# Design review: a minibinder for mouse GRB2-related adapter protein

The starting design is an 88-residue, three-helix minibinder modelled against mouse GRB2-related adapter protein.

Target sequence: MESVALYSFQATESDELAFNKGDTLKILNMEDDQNWYKAELRGAEGFVPKNYIRVKPHPWYSGRISRQLAEETLMKRNHLGAFLIRESESSPGEFSVSVNYGDQVQHFKVLREASGKYFLWEEKFNSLNELVDFYRTTTIAKRRQIFLCDEQPLIKPSRACFAQAQFDFSAQDPSQLSLRRGDIVEVVEREDPHWWRGRAGGRLGFFPRSYVQPVHL

Starting design: ETDLERAERLRAQKKQLTNQMDQTEIEMFKELDKATSDKERQAIEKIYFPISFSLFLQSEPVQDQIIKIFIESDDDDEQKRKKDLKKR

In silico complex, binder last:
Amino acid sequence: MESVALYSFQATESDELAFNKGDTLKILNMEDDQNWYKAELRGAEGFVPKNYIRVKPHPWYSGRISRQLAEETLMKRNHLGAFLIRESESSPGEFSVSVNYGDQVQHFKVLREASGKYFLWEEKFNSLNELVDFYRTTTIAKRRQIFLCDEQPLIKPSRACFAQAQFDFSAQDPSQLSLRRGDIVEVVEREDPHWWRGRAGGRLGFFPRSYVQPVHL
Amino acid sequence: ETDLERAERLRAQKKQLTNQMDQTEIEMFKELDKATSDKERQAIEKIYFPISFSLFLQSEPVQDQIIKIFIESDDDDEQKRKKDLKKR
Repeated sequence: MESVALYSFQATESDELAFNKGDTLKILNMEDDQNWYKAELRGAEGFVPKNYIRVKPHPWYSGRISRQLAEETLMKRNHLGAFLIRESESSPGEFSVSVNYGDQVQHFKVLREASGKYFLWEEKFNSLNELVDFYRTTTIAKRRQIFLCDEQPLIKPSRACFAQAQFDFSAQDPSQLSLRRGDIVEVVEREDPHWWRGRAGGRLGFFPRSYVQPVHL
Repeated sequence: ETDLERAERLRAQKKQLTNQMDQTEIEMFKELDKATSDKERQAIEKIYFPISFSLFLQSEPVQDQIIKIFIESDDDDEQKRKKDLKKR
């Protein structure tokens, strides 16, 4: 979380971080002490006094709002990937990510391990900001592709992901998609590292990831 | 068992299946490197792809359980609000 120094501060202990008025500090931990943040500035870490610092709130952080209000808010934004982070009403101190899926809003639990790191799916993060930034470029959904997006894009980007078959593949199960070398497949699901799901010629099915190469169209 | 502990256990289960699919793929490509005809390649694929796909299908229920851990339930929020109201 970003912050700005309101006053200059001279370190008085070896674990403190000095800074000048107007310096931008990255807050690493807000919860260890009543009067001190742990912060980073120009590669150095240390404790800084809270009353010398103004923390910049992120526009996606909504505090403790209800699940229903989050749904109403995100459906009004009316674009895929519109999102917010809220503090859970049912579990204070825990966070949820609410995301517009187009026809509904989906809510994800952010788990927290003993170290204080935030945890969603298989990824661990030192901050909610790192979590948000990660899921801007990696799908937050496991069965479709949904990327966190702050504002409706001025130009709707193509969400389609394509791959080209490098070998022939003959389906051996009705849920599989036969491919010929050179076929272009629209990739619908790619969560699994070995079996992707896609569409070619109006047909939908699984195919081996190792038999295709991602392409940009 | 906490949600985090259960997620870690289920991820370990899925990792085990994914490692087996990795090994199946390595073995298949070693055999494909030896193949000199389309018939030989197809015969190799008929052995290895069913093994890999069976492992994938076994991994899907494990992934579904992981997904359920991370999807926030309506009931969790509603039950908490009802508990708070009962305190008054």

The binder's second helix lays Phe49, Phe53 and Phe56 around target Trp195, then Ile66, Ile67 and Phe70 against target Trp121. Its first helix runs past target Phe119 and His194, while Glu72, in the loop before its third helix, pairs with target Arg67 and Arg86. All structures and binding effects here come from computation, not measurement.

## 1. Phe49→Ser + Phe70→Tyr

Binder Phe49 sits among target Phe169, Trp195, Pro208 and Tyr211; Phe70 lies against target Leu111 and Phe119 through Trp121. Predicted affinity is similar to that of the parent, the best design so far. Ser49 loses most of the packing, while Tyr70 hydrogen-bonds to the target's Trp121 backbone, so the edits may offset each other.

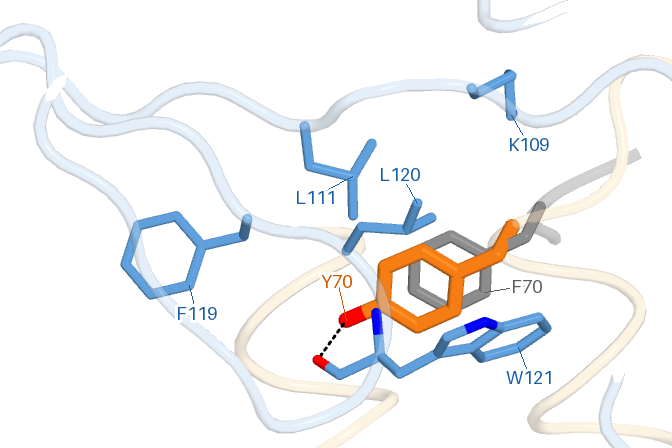
Phe70→Tyr (old side chain gray, new orange) beside target Lys109, Leu111 and Trp121 (blue). Each close-up shows one of several predicted models, with close polar atoms joined by dashes; the text follows the consensus of the predictions, so the two can differ.

## 2. Arg11→Trp + Phe49→Trp + Lys80→Val

Binder Arg11 meets target Phe119, Trp121 and Glu122, Phe49 occupies its aromatic pocket, and Lys80 touches target Ser90. Put simply, the binder is predicted to stick just as before. Trp49 keeps the same partners, suggesting room for a larger ring. Trp11 rests against target Trp121 and Glu122, and Val80 loses contact.

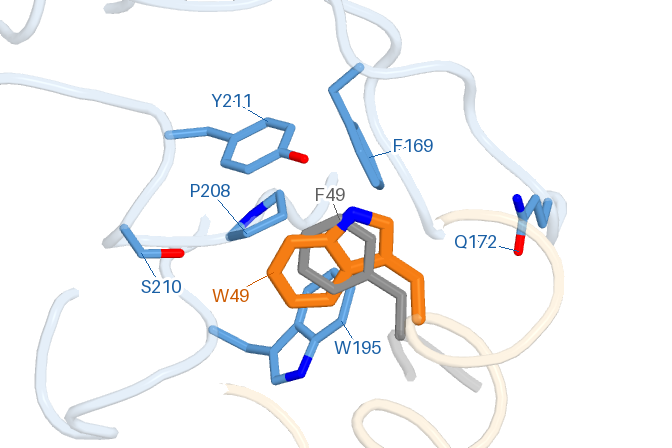
Phe49→Trp among target Phe169, Trp195, Pro208 and Tyr211.

## 3. Arg11→Phe + Glu60→Tyr

Binder Arg11 hydrogen-bonds to the target's Trp121 backbone, and Glu60, on helix 2, pairs with target Arg143. Predicted binding improves, and both edits carry forward. Phe11 covers target Phe119, Trp121 and Glu122; Tyr60 lies along target Arg143 and hydrogen-bonds to Glu189. Ring packing may outweigh the lost polar bonds, though neither edit is isolated.

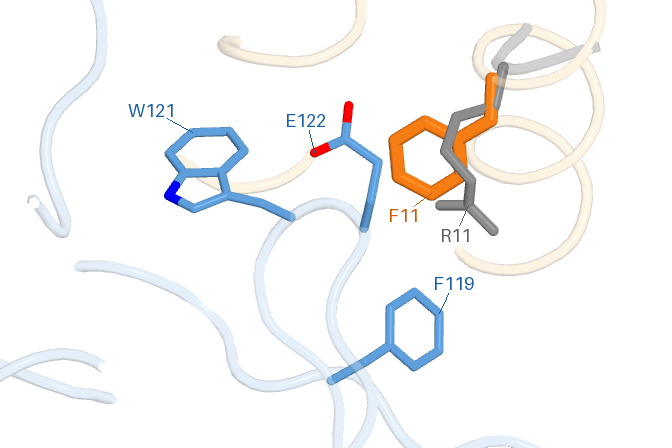
Arg11→Phe beside target Phe119, Trp121 and Glu122.

## 4. Lys68→Pro + Asp77→Glu + Asp84→Lys

Of these binder residues, only Asp77, on helix 3, steadily contacts the target, hydrogen-bonding to Ser90. The modelled binder is likely looser than the parent. None of the new residues engages the target, and binder Asp74 loses its salt bridge to target Arg67, which may contribute.

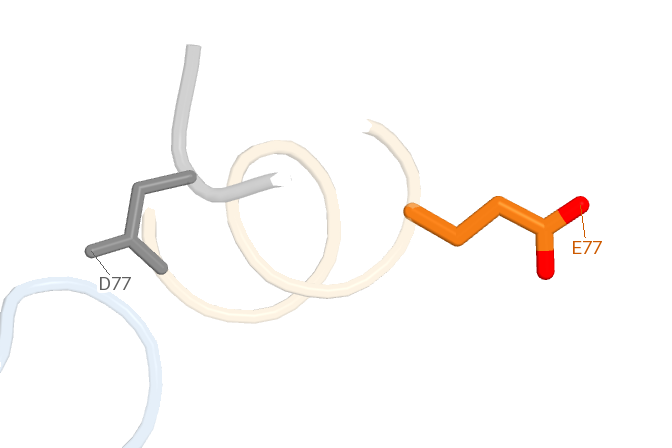
Asp77→Glu, with the parent overlaid on the new pose and no target residue close enough to draw.

## 5. Phe53→Thr + Ile69→Trp + Asp77→Asn

Binder Phe53 nestles against target Asp173, Gln176, Trp195 and Phe206; Ile69 grazes target Lys109, and Asp77 bonds to target Ser90. The computed verdict is an impaired binder. Thr53 makes only a hydrogen bond to target Gln176, Trp69 adds little, and Asn77 shifts to target Arg67. Lost aromatic packing is a plausible cause.

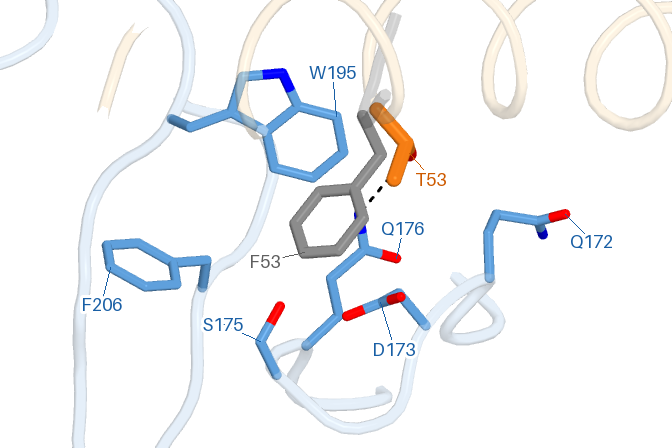
Phe53→Thr beside target Gln176, Trp195 and Phe206.

## 6. Phe11→Gln + Tyr60→Glu + Arg81→Lys

Binder Phe11 and Tyr60 lean on target Trp121 and Arg143 respectively, while Arg81 has no steady partner. Predicted affinity is similar to the parent's. Gln11 hydrogen-bonds to the target's Trp121 backbone, Glu60 and Lys81 stay clear, and binder Ala7 and Glu8 reach target Phe119, perhaps compensating for the missing rings.

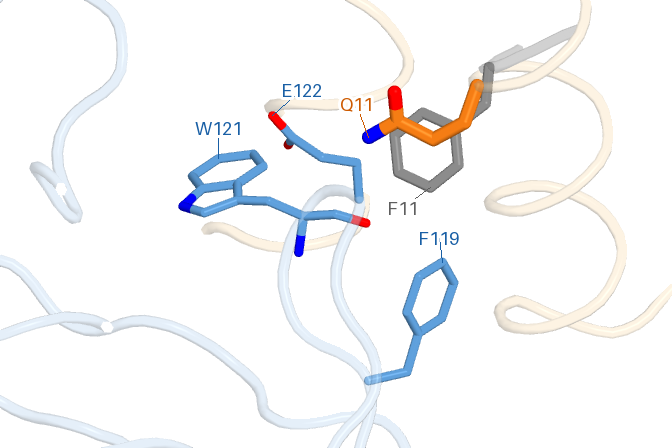
Phe11→Gln beside target Phe119, Trp121 and Glu122.

## 7. Ile67→Phe + Asp75→Glu + Asp77→Glu

Binder Ile67 touches target Trp121 and Lys142, Asp75 is unengaged, and Asp77 bonds to target Ser90. In short, the binder is expected to stick less tightly. Phe67 additionally reaches target Arg143, and Glu77 approaches the like-charged target Glu89. Bulk or repulsion could be responsible.

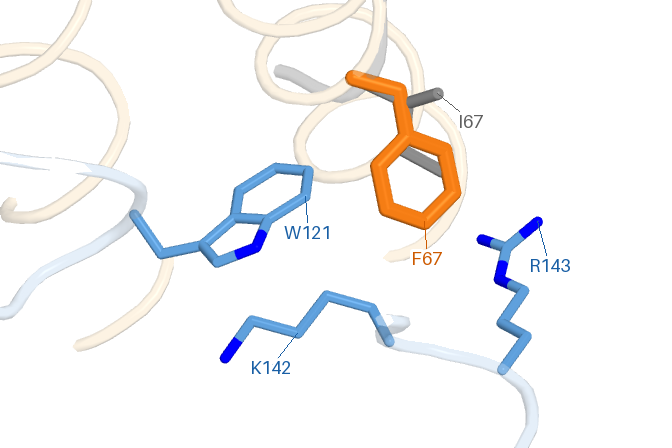
Ile67→Phe beside target Trp121, Lys142 and Arg143.

## 8. Tyr60→Glu + Glu78→Asp + Arg81→Lys

Binder Tyr60 spans target Arg143 and Glu189; the two helix 3 residues lack steady contacts. Predicted binding deteriorates. Glu60 forms a salt bridge with target Arg143, while binder Glu72 loses its backbone bond to target Arg67. Trial 6 tolerates Glu60, so its cost, if any, seems to depend on context.

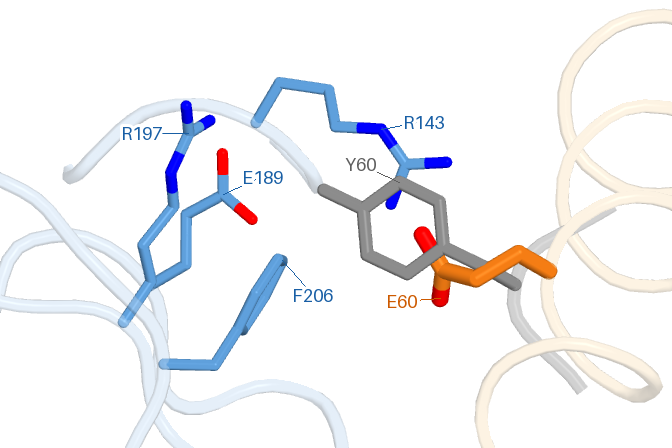
Tyr60→Glu near target Arg143, Glu189, Arg197 and Phe206.

## 9. Glu72→Trp + Ser73→Glu + Asp75→Tyr

Binder Glu72 bonds to target Arg67, Arg86 and Ser96; Ser73 brushes target Arg67, and Asp75 is free. The modelled binder is likely on par with the parent. Trp72 spreads over the target around Ser96, and Tyr75 engages target Ser90. Binder Glu73 and Asp74 now pair with the two arginines, apparently taking over the charge pairing.

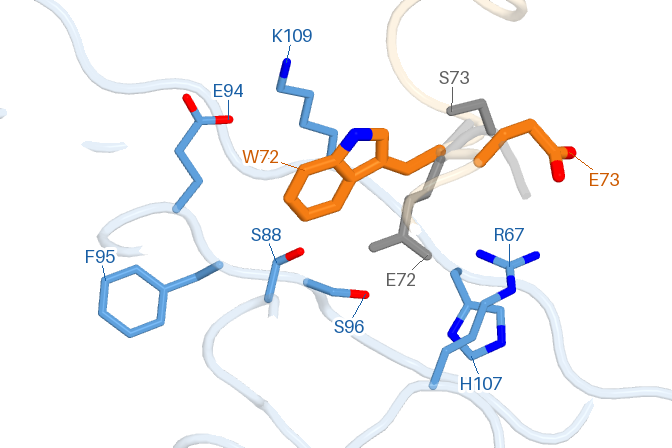
Glu72→Trp + Ser73→Glu near target Arg67, Ser96, His107 and Lys109.

## 10. Glu72→Ala + Asp77→Arg

Binder Glu72 holds those same arginines, and Asp77 bonds to target Ser90. The prediction is an impaired binder. Ala72 retains only backbone hydrogen bonds, while Arg77 pairs with target Glu71 but sits near target Arg67. Removing two acids beside this basic patch probably hurts.

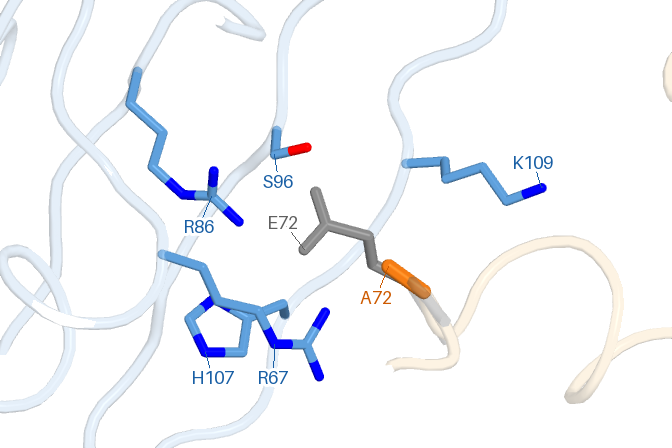
Glu72→Ala near target Arg67, Arg86, Ser96 and His107.

## 11. Glu8→Asp + Met21→Tyr

On binder helix 1, Glu8 pairs with target Lys124 and Met21 touches target His194. Predicted affinity is far lower than the parent's. The shorter Asp8 loses its salt bridge, and Tyr21 bonds to target Trp195 while binder Ser52 loses its hold there. The new ring may disrupt an established fit, though either edit could contribute.

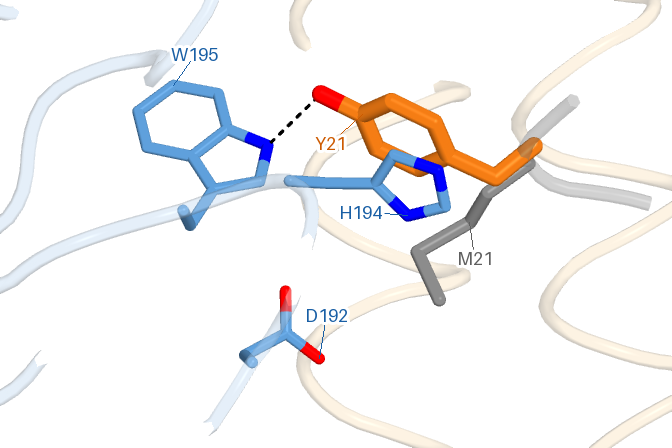
Met21→Tyr beside target Asp192, His194 and Trp195.

## 12. Asp3→Glu + Phe53→Tyr + Phe56→Leu

Binder Asp3 pairs with target Lys109, and both phenylalanines press against target Trp195 and Phe206. Simply put, the binder is predicted to hold as before. Glu3 keeps the salt bridge, Tyr53 and Leu56 keep their packing partners, and Tyr53 adds a hydrogen bond to target Ser175. Preserving the chemistry seems sufficient.

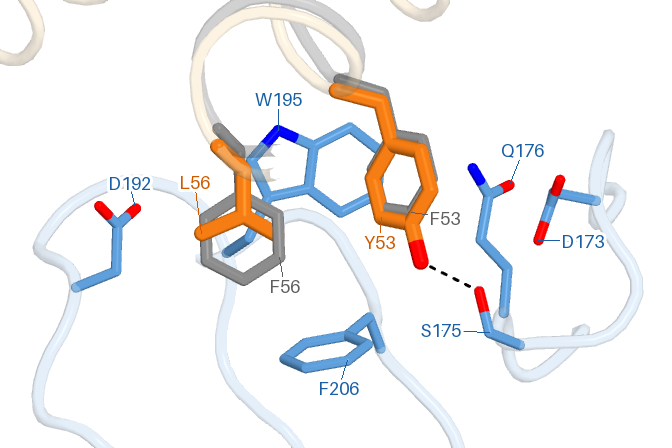
Phe53→Tyr + Phe56→Leu beside target Ser175, Trp195 and Phe206.

## 13. Tyr60→Gln + Asp77→Tyr + Arg81→Tyr

Binder Tyr60 contacts target Arg143 and Glu189, Asp77 contacts target Ser90, and Arg81 is free. Computed binding deteriorates. Gln60 only skims the surface, Tyr77 meets target Arg67 and Gln68, and Tyr81 finds no partner. The new contacts may not repay those lost at position 60.

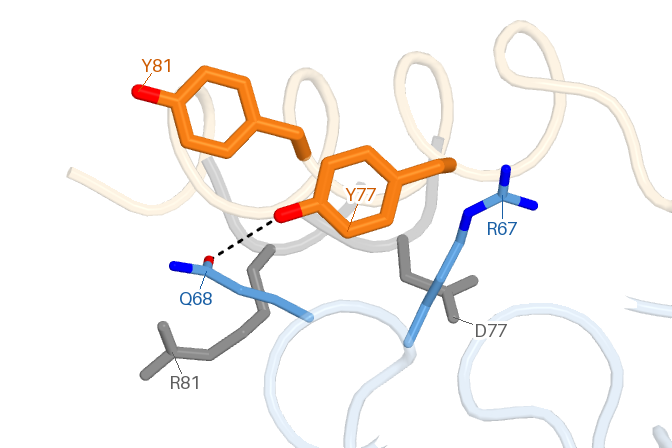
Asp77→Tyr + Arg81→Tyr with target Arg67 and Gln68, the parent overlaid on the new pose.

## 14. Tyr60→Arg + Ile67→Met + Asp75→Glu

Binder Tyr60 bonds to target Glu189, Ile67 touches target Trp121 and Lys142, and Asp75 is unengaged. Modelled binding is likely level with the parent's. Arg60 pairs with target Glu189 and rests on Phe206, perhaps balancing repulsion from target Arg143 and Arg197. Met67 retains the Trp121 contact, and Glu75 stays free.

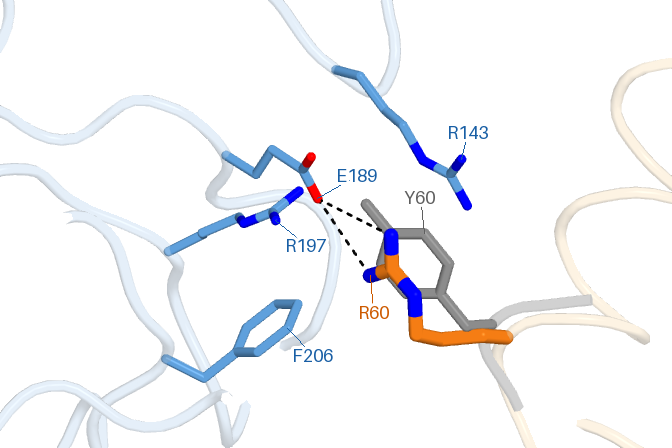
Tyr60→Arg among target Arg143, Glu189, Arg197 and Phe206.

## 15. Glu25→Ser + Phe56→Trp + Ser73→Asp

Binder Glu25 engages target His194 and Ser210, Phe56 meets target Asp192, Trp195 and Phe206, and Ser73 grazes target Arg67. The computed verdict is a greatly impaired binder. Ser25 loses the Ser210 hydrogen bond, Trp56 adds bulk without new partners, and Asp73's backbone bonds to Arg67 as binder Asp74 loses its salt bridge there. Crowding and lost polar contacts may both matter.

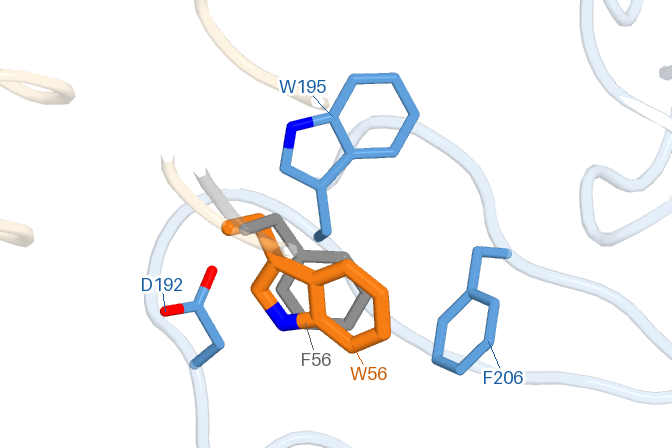
Phe56→Trp beside target Asp192, Trp195 and Phe206.

## 16. Gln63→Met + Lys68→Pro + Asp84→Lys

Binder Gln63, on helix 2, hydrogen-bonds to target Glu191; the other two lack steady contacts. Predicted affinity is slightly higher, and this variant becomes the parent. Met63 lies against target Lys142, Arg143 and Glu191, plausibly favoring their hydrocarbon stems. Pro68 and Lys84 remain unengaged, though indirect effects are possible.

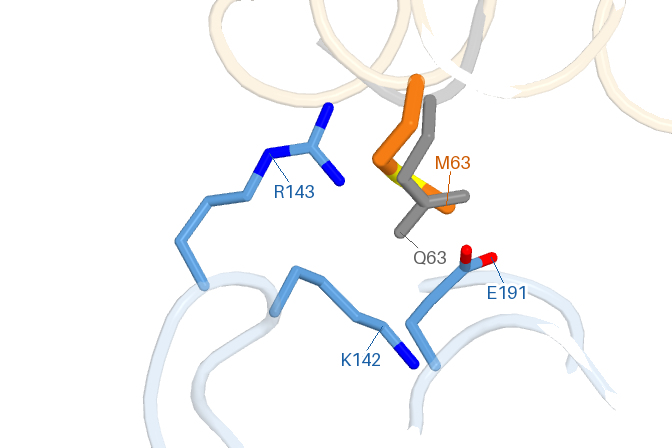
Gln63→Met beside target Lys142, Arg143 and Glu191.

## 17. Glu45→Val + Ile67→Phe

Binder Glu45 hydrogen-bonds to target Tyr211, and Ile67 touches target Trp121 and Lys142. Put simply, the binder is predicted to stick less tightly. Val45 cannot make that bond, and nearby binder Glu25 and Phe29 also lose contacts. Phe67 again reaches target Arg143 in a lower-ranked variant, hinting that the ring fits poorly.

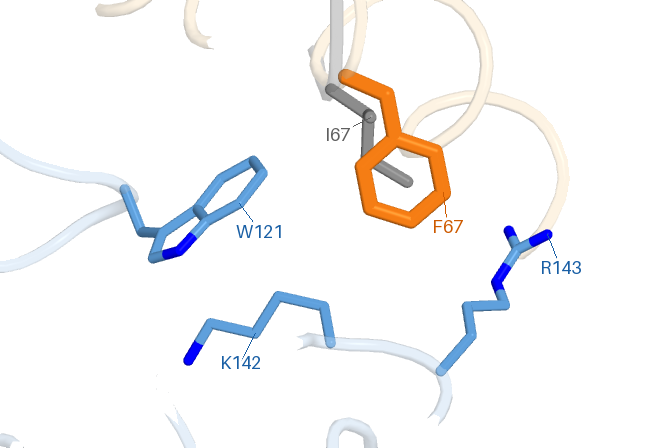
Ile67→Phe with target Trp121, Lys142 and Arg143.

## 18. Ser54→Asn + Pro61→Ala + Asp77→Glu

Binder Ser54 and Pro61, in helix 2, have no steady partners, while Asp77 now touches target Arg67. Predicted binding improves, and all three edits are kept. Of the new residues only Glu77 brushes the target, at Ser90, and binder Met63 gains contact with target Trp121. These contacts explain little; replacing proline may steady the helix.

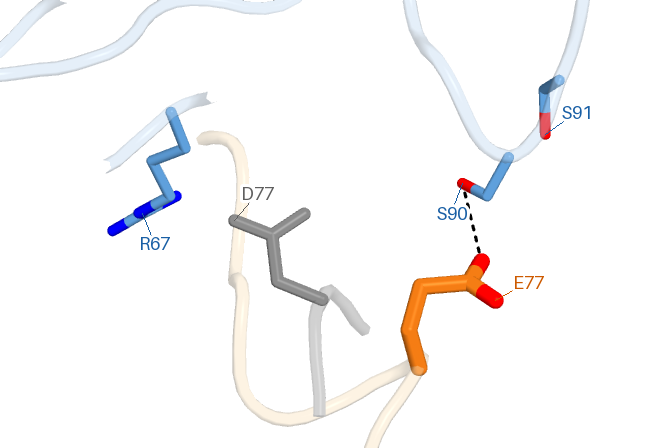
Asp77→Glu near target Arg67, Ser90 and Ser91.

## The best design and what the target wants

Trial 18 gives the best design, predicted to bind far better than the start, with a confidently modelled interface. It carries Arg11→Phe + Ser54→Asn + Glu60→Tyr + Pro61→Ala + Gln63→Met + Lys68→Pro + Asp77→Glu + Asp84→Lys. The last three together lower predicted binding in trial 4, so a retained edit is not necessarily a helpful one.

Final design: ETDLERAERLFAQKKQLTNQMDQTEIEMFKELDKATSDKERQAIEKIYFPISFNLFLQSYAVMDQIIPIFIESDDDEEQKRKKKLKKR

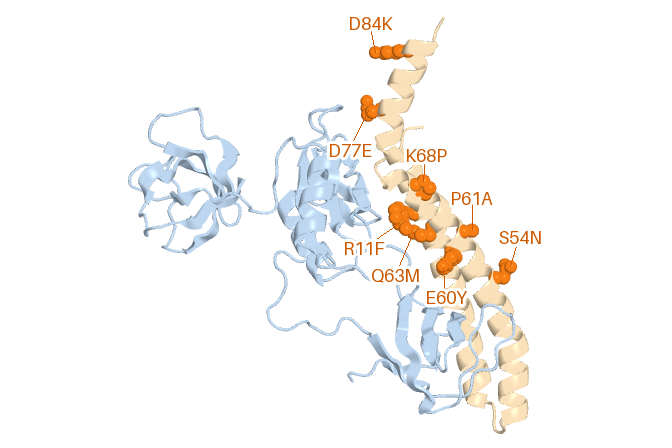
The final complex, with the target pale blue, the binder pale orange and side chains changed from the start as orange spheres.

The predictions favor a hydrophobic face on binder helix 2. Around target Trp195, that means an aromatic ring at 53 and phenylalanine or leucine at 56, with 49 more forgiving. Around target Trp121, it means isoleucine or methionine at 67, a ring at 70 and perhaps methionine at 63. Binder Phe11 and Tyr60 help as a pair but appear replaceable.

They also favor keeping binder Glu25 and Glu45 near target Ser210 and Tyr211, and acidic side chains at or beside binder position 72 for target Arg67 and Arg86. Although each is tested only alongside other edits, the binder changes to avoid are bulkier rings at 21, 56 and 67, a small residue at 53, and removal of those acidic anchors without replacement.